The target was an IS1595 family transposase from Alphaproteobacteria.

Target sequence: MSVLSKPYFHDEEAAFAFVEGIIWNGEPSCPHCGVVGRAYALKNVRSKPSKKHPEGVVRHGLKKCGACRGQFTVRKGTIFEESHLEMHKWLQAIYLMCASKKGISALQLQRTLEVQYNTAWFLAHRIREAMRSG

Starting minibinder sequence: NQHQRTENNFLRVILPLIIEAIKGTIKQLIKLYKLVKRSKGKKRRIIRRRIRQYIRQLIRLLRQEANVIRKIRRNQQ

Co-folded model of the target and the binder:
Amino acid sequence: MSVLSKPYFHDEEAAFAFVEGIIWNGEPSCPHCGVVGRAYALKNVRSKPSKKHPEGVVRHGLKKCGACRGQFTVRKGTIFEESHLEMHKWLQAIYLMCASKKGISALQLQRTLEVQYNTAWFLAHRIREAMRSG
Amino acid sequence: NQHQRTENNFLRVILPLIIEAIKGTIKQLIKLYKLVKRSKGKKRRIIRRRIRQYIRQLIRLLRQEANVIRKIRRNQQ
Repeated sequence: MSVLSKPYFHDEEAAFAFVEGIIWNGEPSCPHCGVVGRAYALKNVRSKPSKKHPEGVVRHGLKKCGACRGQFTVRKGTIFEESHLEMHKWLQAIYLMCASKKGISALQLQRTLEVQYNTAWFLAHRIREAMRSG
Repeated sequence: NQHQRTENNFLRVILPLIIEAIKGTIKQLIKLYKLVKRSKGKKRRIIRRRIRQYIRQLIRLLRQEANVIRKIRRNQQ
């Protein structure tokens, strides 16, 4: 069974849980007011309808602060906020770049993740920079 | 500052995925060492080449892990 079969590489909810476990370790920190441990999950929330998605798109990982009532996800204050890309595709990109014997090109990443080339280039650049010496 | 926190959060997500890749590489090396002991001739040479490739990958991954850990520690100071 390959490592890429893990749920957080394919299921967006699992991807958010994976990242939340790392960044918050079970106690979400509200980016609006700073209070720790007062946030609760909002389930079954969808975005507003659009031409492409008349029923809206599921908003994964949405939290509401019990102190200030602000809404947020773990994306806030991370590089994941700088992109519309699904969290699970970010995790796949990181793993693929680590696990490749010969390296992986932006074109190969584009084909594997089924994203636009500019997105694949952005992912590859940010991941290489993060792992580089210096 | 905000740029350091953003970078550090990203590095913290990257680290466990590097570790998974290291584990996978070690598992492949163990498998190949077992196969090379039962192989001869051309097949053995092919397996030895694969072992060298995975050793180079393991060294790269260990360096990348060290780089990420060092950056996380630097950003916490």

All structures and binding effects described here are computed estimates that only experiments could confirm.

## Candidate 1: Ile18Ala + Tyr54Phe

In the starting design, the first baseline, Ile18 on the binder's first helix touched target Cys98 and Met131, while Tyr54 on its second helix lay against target Lys101. The model said Ile18Ala + Tyr54Phe greatly weakened the interface.

The binder docked differently, with Ala18 against target Ile23 and Phe54 against target Pro31, Cys33 and Gly34. Lost nonpolar bulk at position 18 may have loosened the original fit, though the missing tyrosine hydroxyl could also have mattered.

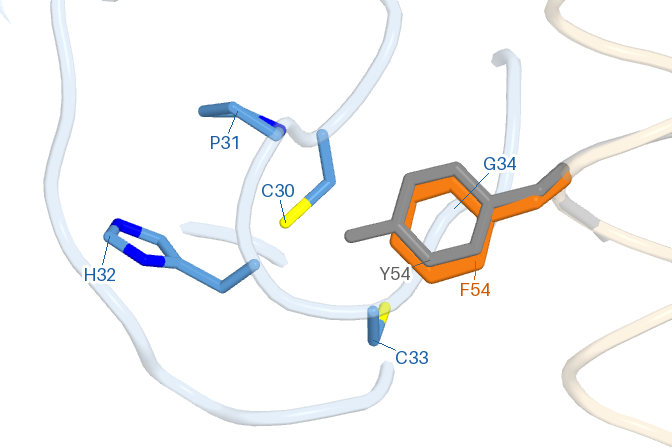
Tyr54Phe with the old binder laid onto the new pose, showing the old side chain in gray, the new one in orange and target Cys30 through Gly34 in blue. Throughout, dashed lines are the polar contacts of just the one model drawn; the text follows the consensus of the predictions, so the two can differ.

## Candidate 2: Asn9Arg + Ile14Val

On the first helix, Asn9 had rested against target Ile23 and Thr78, and Ile14 against target Ile94 and Met131. With Asn9Arg + Ile14Val, predicted binding came out far weaker than for the baseline.

The binder could not be placed reliably, so there were no contacts to distinguish the effect of a long, charged arginine from that of a shorter valine.

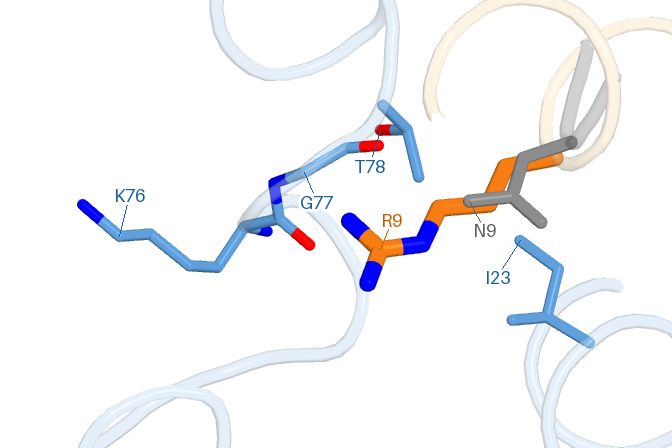
Asn9Arg laid onto the baseline pose, beside target Ile23, Lys76, Gly77 and Thr78.

## Candidate 3: Ile14Phe

A single replacement put an aromatic ring where binder Ile14 had met target Ile94 and Met131. In the prediction, Ile14Phe appeared highly unfavorable to binding.

The ring kept those partners and reached target Ile127 and Ala130. However, binder Phe10 lost target Arg126 and Ile127, and binder Ile18 lost target Met131. The larger side chain probably crowded its neighbors, gaining contacts at their expense.

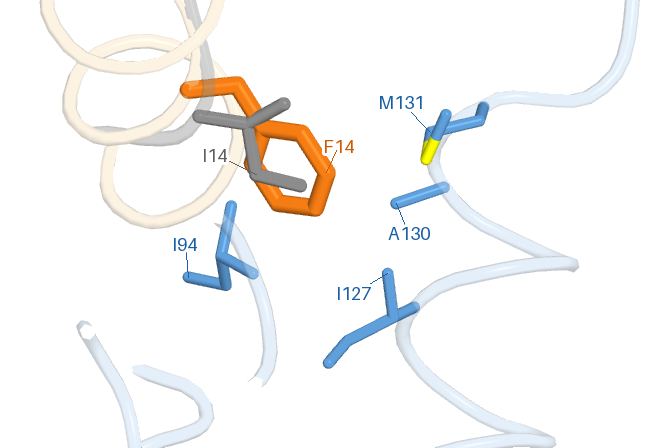
Ile14Phe among target Ile94, Ile127, Ala130 and Met131.

## Candidate 4: Leu11Ile + Ile14Val

These replacements kept the first helix's nonpolar character, reshaping Leu11, which had touched target Ala130, and shortening Ile14 beside target Ile94 and Met131. The computed verdict was a severely impaired binder.

Ile11 found no lasting partner, and Val14 met target Ile22 instead. Binder Asn9 also left target Thr78, and binder Leu17 left target Phe18. This face seemed to depend on side-chain shape as well as greasiness.

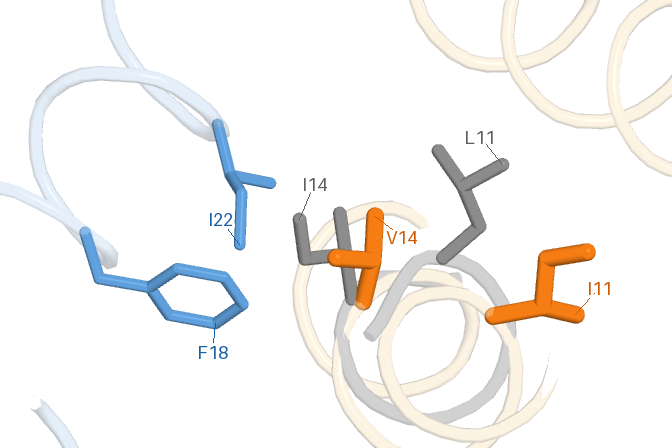
Leu11Ile + Ile14Val near target Phe18 and Ile22, with the old binder laid onto the new pose.

## Candidate 5: Arg12Met + Ile14Lys

This pair moved a positive charge along the first helix. Arg12 had leaned on target Ile22 and hydrogen-bonded to its backbone, while Ile14 had faced target Ile94 and Met131. The model's call was much weaker binding than the baseline.

The binder shifted, leaving Met12 grazing target Ile22 and Lys14 against target Cys98. Binder Thr6 lost target Thr78, and binder Phe10 lost target Trp90 and Arg126. Placing a charge in a nonpolar patch and removing a hydrogen bond were both plausible costs.

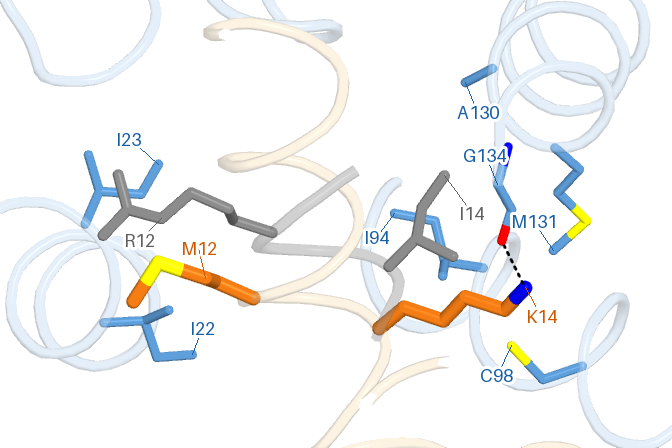
Arg12Met + Ile14Lys with target residues including Ile22, Ile94, Cys98 and Met131.

## Candidate 6: Ile18Val + Gln57Val

Binder Ile18 had contacted target Cys98 and Met131, and Gln57, on the second helix, had hydrogen-bonded to the backbone of target Ala99 and Lys101. According to the model, Ile18Val + Gln57Val weakened the interface drastically.

No dependable pose emerged. Valine is shorter than isoleucine and cannot make glutamine's side-chain hydrogen bonds, so either replacement might have been responsible.

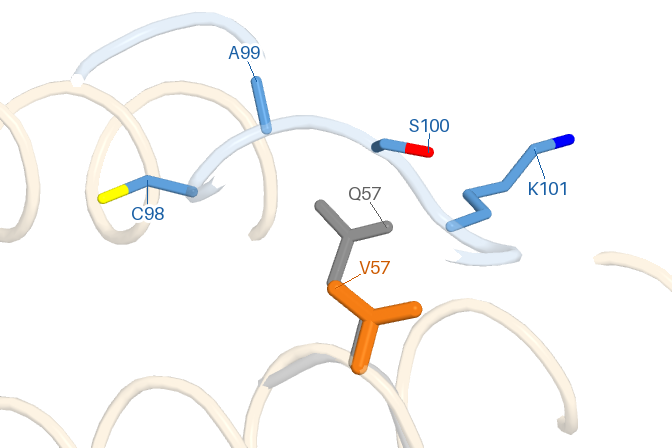
Gln57Val laid onto the baseline pose, beside target Cys98 through Lys101.

## Candidate 7: Ile14Val + Arg74Asn

Here the shortening of binder Ile14, next to target Ile94 and Met131, came with a replacement late in the second helix, where Arg74 had only brushed target Gly134. With both in place, computed binding fell far below the baseline.

The model found no trustworthy placement. Because Arg74 had been so peripheral, Val14 was the likelier cause, although it was never tested alone.

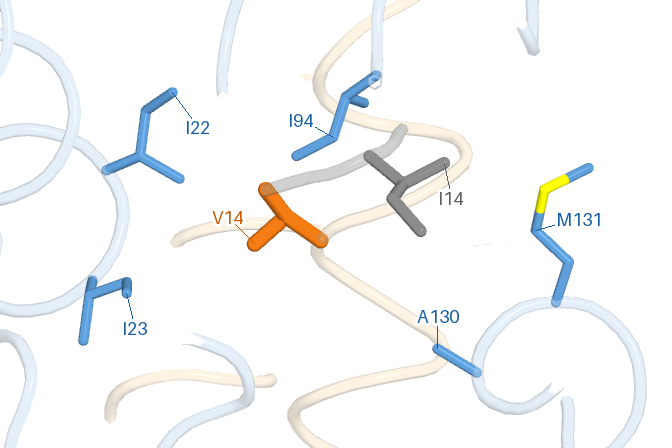
Ile14Val with target Ile22, Ile23, Ile94, Ala130 and Met131.

## Candidate 8: Thr6Lys

Near the start of the first helix, Thr6 had hydrogen-bonded to the backbone of target Gly77 and touched target Thr78 and Ile79. Placed in the baseline, Thr6Lys looked favorable to predicted binding, and this candidate became the new baseline.

Lys6 lay along target Gly77, Thr78 and Glu81 and formed salt bridges with target Glu81 and Glu82. Farther along, binder Ala21 gained target Tyr95. Reaching the acidic loop with a long, positive side chain probably outweighed the lost hydrogen bond.

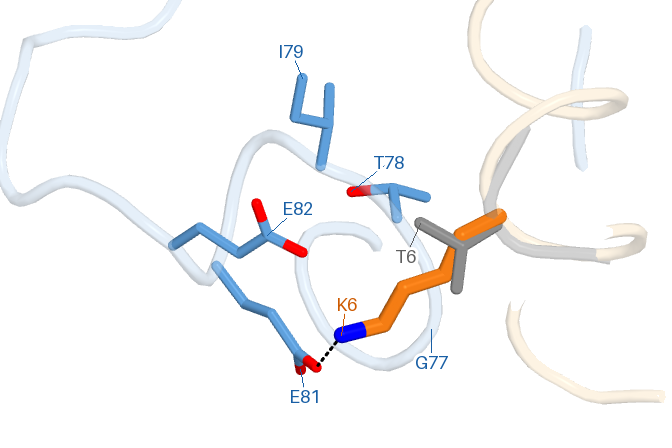
Thr6Lys beside target Gly77, Thr78, Ile79, Glu81 and Glu82.

## Candidate 9: Phe10Met + Glu20Ala

On the first helix, Phe10 had nestled among target Ile79, Phe80, Trp90, Arg126, Ile127 and Ala130, whereas Glu20 had skimmed target Val3, Lys6, Tyr8 and Tyr95. For Phe10Met + Glu20Ala, the predicted verdict was a much poorer binder.

In a different pose, Met10 had no stable contact and Ala20 touched target Ile79. Flexible methionine may have been unable to fill the ring's pocket, but the pairing left each replacement's share unresolved.

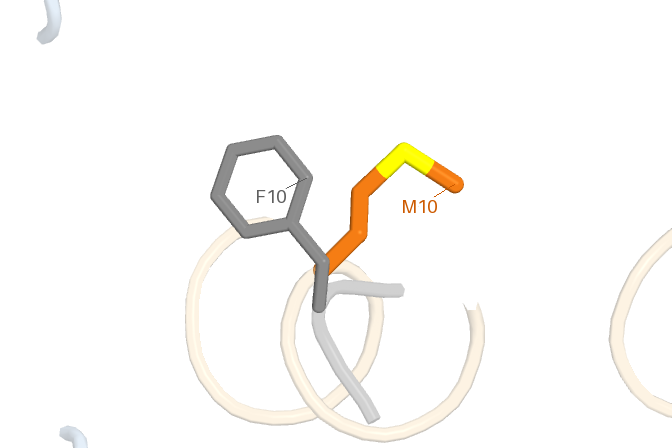
Phe10Met with the old binder laid onto the new pose and no target residue close enough to draw.

## Candidate 10: Lys6Ser + Ile14Val

Both replacements shortened binder side chains: Lys6 had paired with target Glu81 and Glu82, and Ile14 had touched target Ile94 and Met131. The computed call was weakened binding relative to the baseline.

Ser6 touched target Thr78 and hydrogen-bonded to the backbone of target Ile79, but the salt bridges were gone. Val14 kept target Ile94 and lost Met131. A new contact between binder Phe10 and target Ile94 apparently did not make up for these losses.

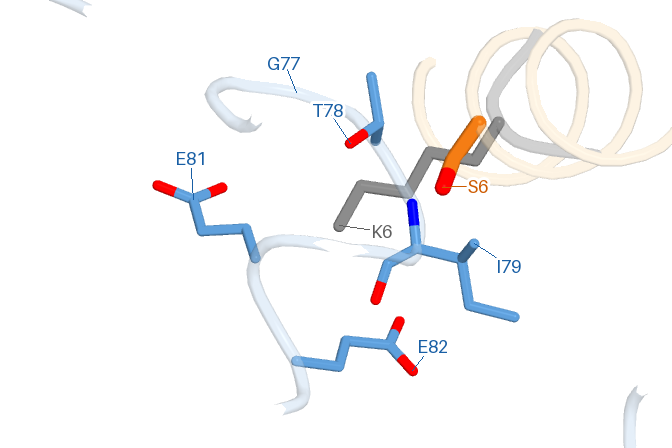
Lys6Ser beside target Gly77, Thr78, Ile79, Glu81 and Glu82.

## Candidate 11: Lys6Gly + Ile14Ser

This pair removed the binder side chain facing target Glu81 and Glu82 and put a small polar one opposite target Ile94 and Met131. The model indicated that Lys6Gly + Ile14Ser sharply weakened the interface.

The pose moved, with Gly6 holding no steady contact and Ser14 meeting target Ile22. Binder Asn9, Phe10 and Leu11 lost target Thr78, Arg126 and Ala130, respectively. Lost charge pairing and nonpolar contact likely contributed, and glycine may also have loosened the helix.

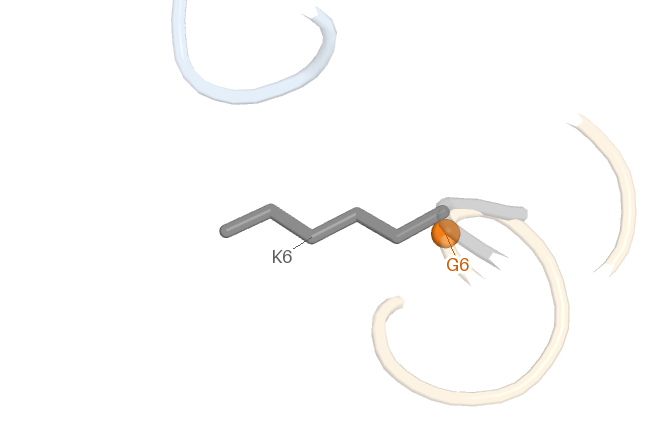
Lys6Gly with the old binder laid onto the new pose and no target residue within drawing range.

## Candidate 12: Gly24Gln + Gln57His

Gly24, on the first helix, had made no consistent contact. Gln57, on the second, had touched target Ala99 and Lys101 and hydrogen-bonded to their backbone. With Gly24Gln + Gln57His, predicted binding came out stronger, and both joined Lys6 in the baseline.

Gln24 reached target Val3, as did binder Glu20, although binder Ala21 lost target Tyr95 and Ala99. His57 stayed against target Lys101 and hydrogen-bonded to the backbone of target Cys98 and Ala99. The gain could have come from the added contacts, a steadier helix without glycine, or histidine's fit to the loop.

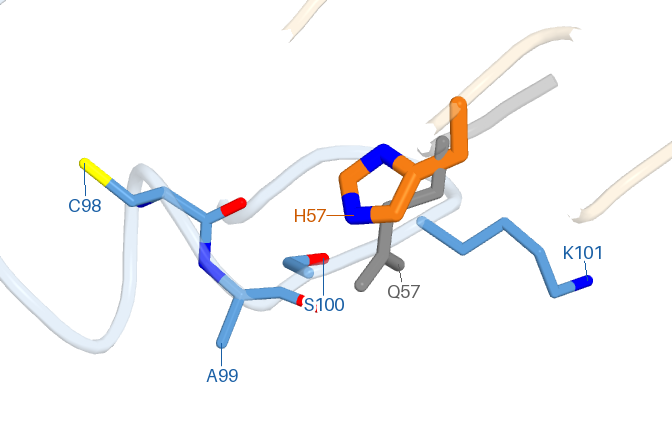
Gln57His beside target Cys98, Ala99, Ser100 and Lys101.

## Candidate 13: Glu20Met + Tyr54Val

In the new baseline, binder Glu20 touched target Val3 and Tyr95, and binder Tyr54 still lay against target Lys101. Glu20Met + Tyr54Val seemed strongly unfavorable to modelled binding.

Without a reliable pose, contacts could not explain the result. This was another poor outcome involving Tyr54, but again a second replacement came with it.

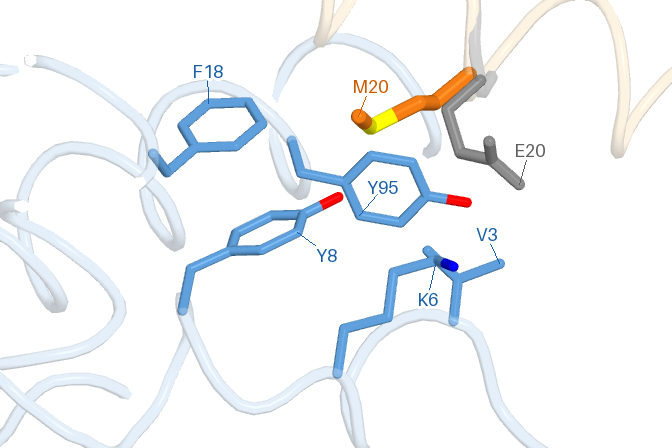
Glu20Met laid onto the baseline pose, near target Val3, Lys6, Tyr8, Phe18 and Tyr95.

## Candidate 14: Gln64Met

On the second helix, Gln64 had rested against target Met131. The model judged the Gln64Met variant a roughly equivalent binder, and the baseline kept glutamine.

Met64 retained target Met131 and added Cys98. The position appeared to accept either a polar or a nonpolar side chain of this length, with no clear reward for the extra contact.

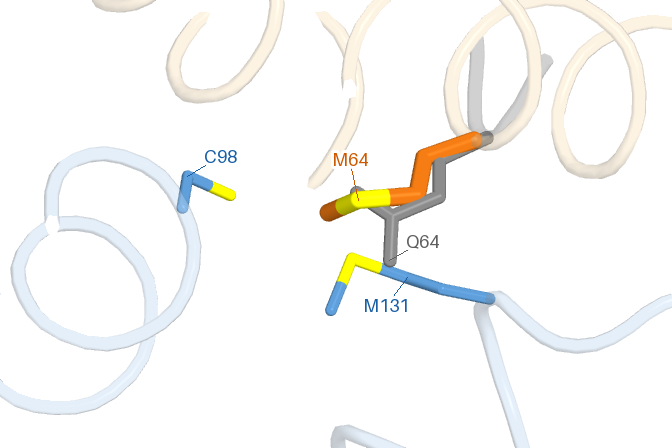
Gln64Met beside target Cys98 and Met131.

## Candidate 15: Leu17Asn

Leu17, midway along the first helix, had sat among target Phe9, Phe18, Leu91 and Ile94. For Leu17Asn, the prediction was binding far weaker than the baseline.

No convincing pose remained. Asparagine is close to leucine in size, so the likely problem was its polar amide, which would shed water without finding good hydrogen-bond partners in this oily pocket.

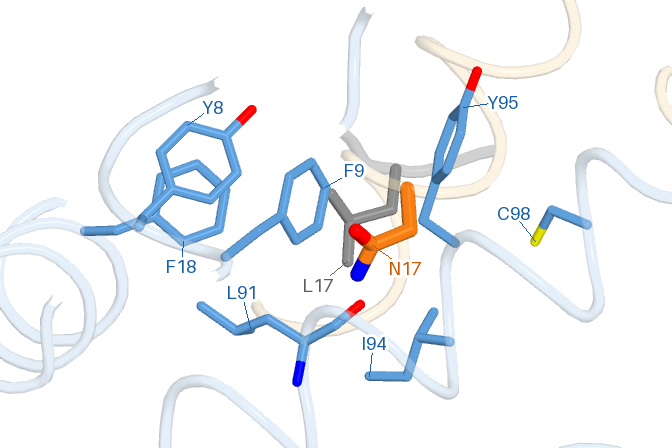
Leu17Asn laid onto the baseline pose, among target residues including Phe9, Phe18, Leu91 and Ile94.

## Candidate 16: Arg60Lys

Arg60, on the second helix, had hydrogen-bonded to the backbone of target Ser100. The model said Arg60Lys left binding about the same, and the replacement was not carried forward.

Lys60 kept the positive charge but only grazed target Ser100, suggesting that this hydrogen bond contributed little.

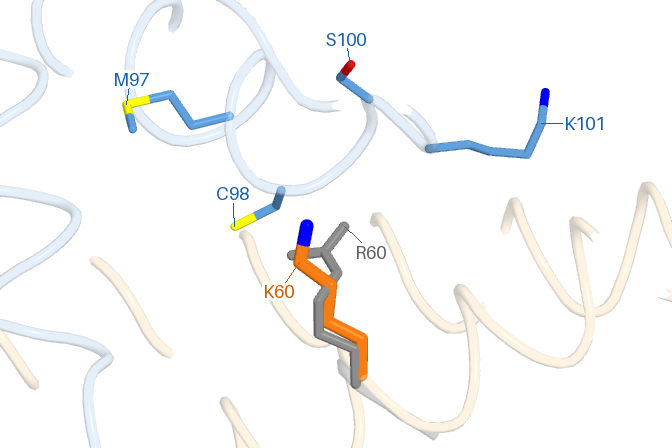
Arg60Lys near target Met97, Cys98, Ser100 and Lys101.

## What the target wanted

The best design by predicted binding was candidate 12, carrying Thr6Lys + Gly24Gln + Gln57His, and its interface was modelled with confidence.

Final sequence: NQHQRKENNFLRVILPLIIEAIKQTIKQLIKLYKLVKRSKGKKRRIIRRRIRQYIRHLIRLLRQEANVIRKIRRNQQ

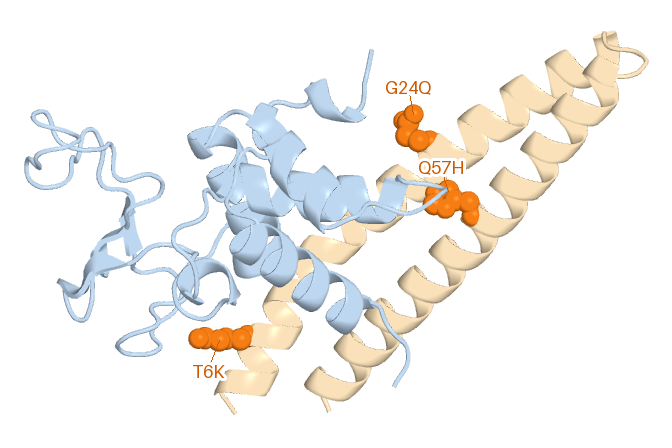
The final complex, with the target pale blue, the binder pale orange and the side chains of Thr6Lys + Gly24Gln + Gln57His as orange spheres.

The predictions favored a closely fitted nonpolar stripe on the binder's first helix: aromatic Phe10 in the pocket around target Phe80 and Trp90, Ile14 against target Ile94 and Met131, Leu17 beside target Phe9 and Phe18, and Ile18 against target Cys98 and Met131. Single replacements supported the importance of Ile14 and Leu17, while the evidence for Phe10 and Ile18 came from pairs.

Around that core, they favored a long, positive side chain at binder position 6, facing target Glu81 and Glu82. They also favored the combination of Gln24 near target Val3 and His57 hydrogen-bonding to the target backbone at Cys98 and Ala99. Binder positions 60 and 64 tolerated lysine and methionine, respectively.

The main things to avoid, on these predictions, were shrinking the core, crowding it or making it polar. Binder position 14 gave the most consistent warning, as every candidate that gave up its isoleucine was predicted to bind more weakly.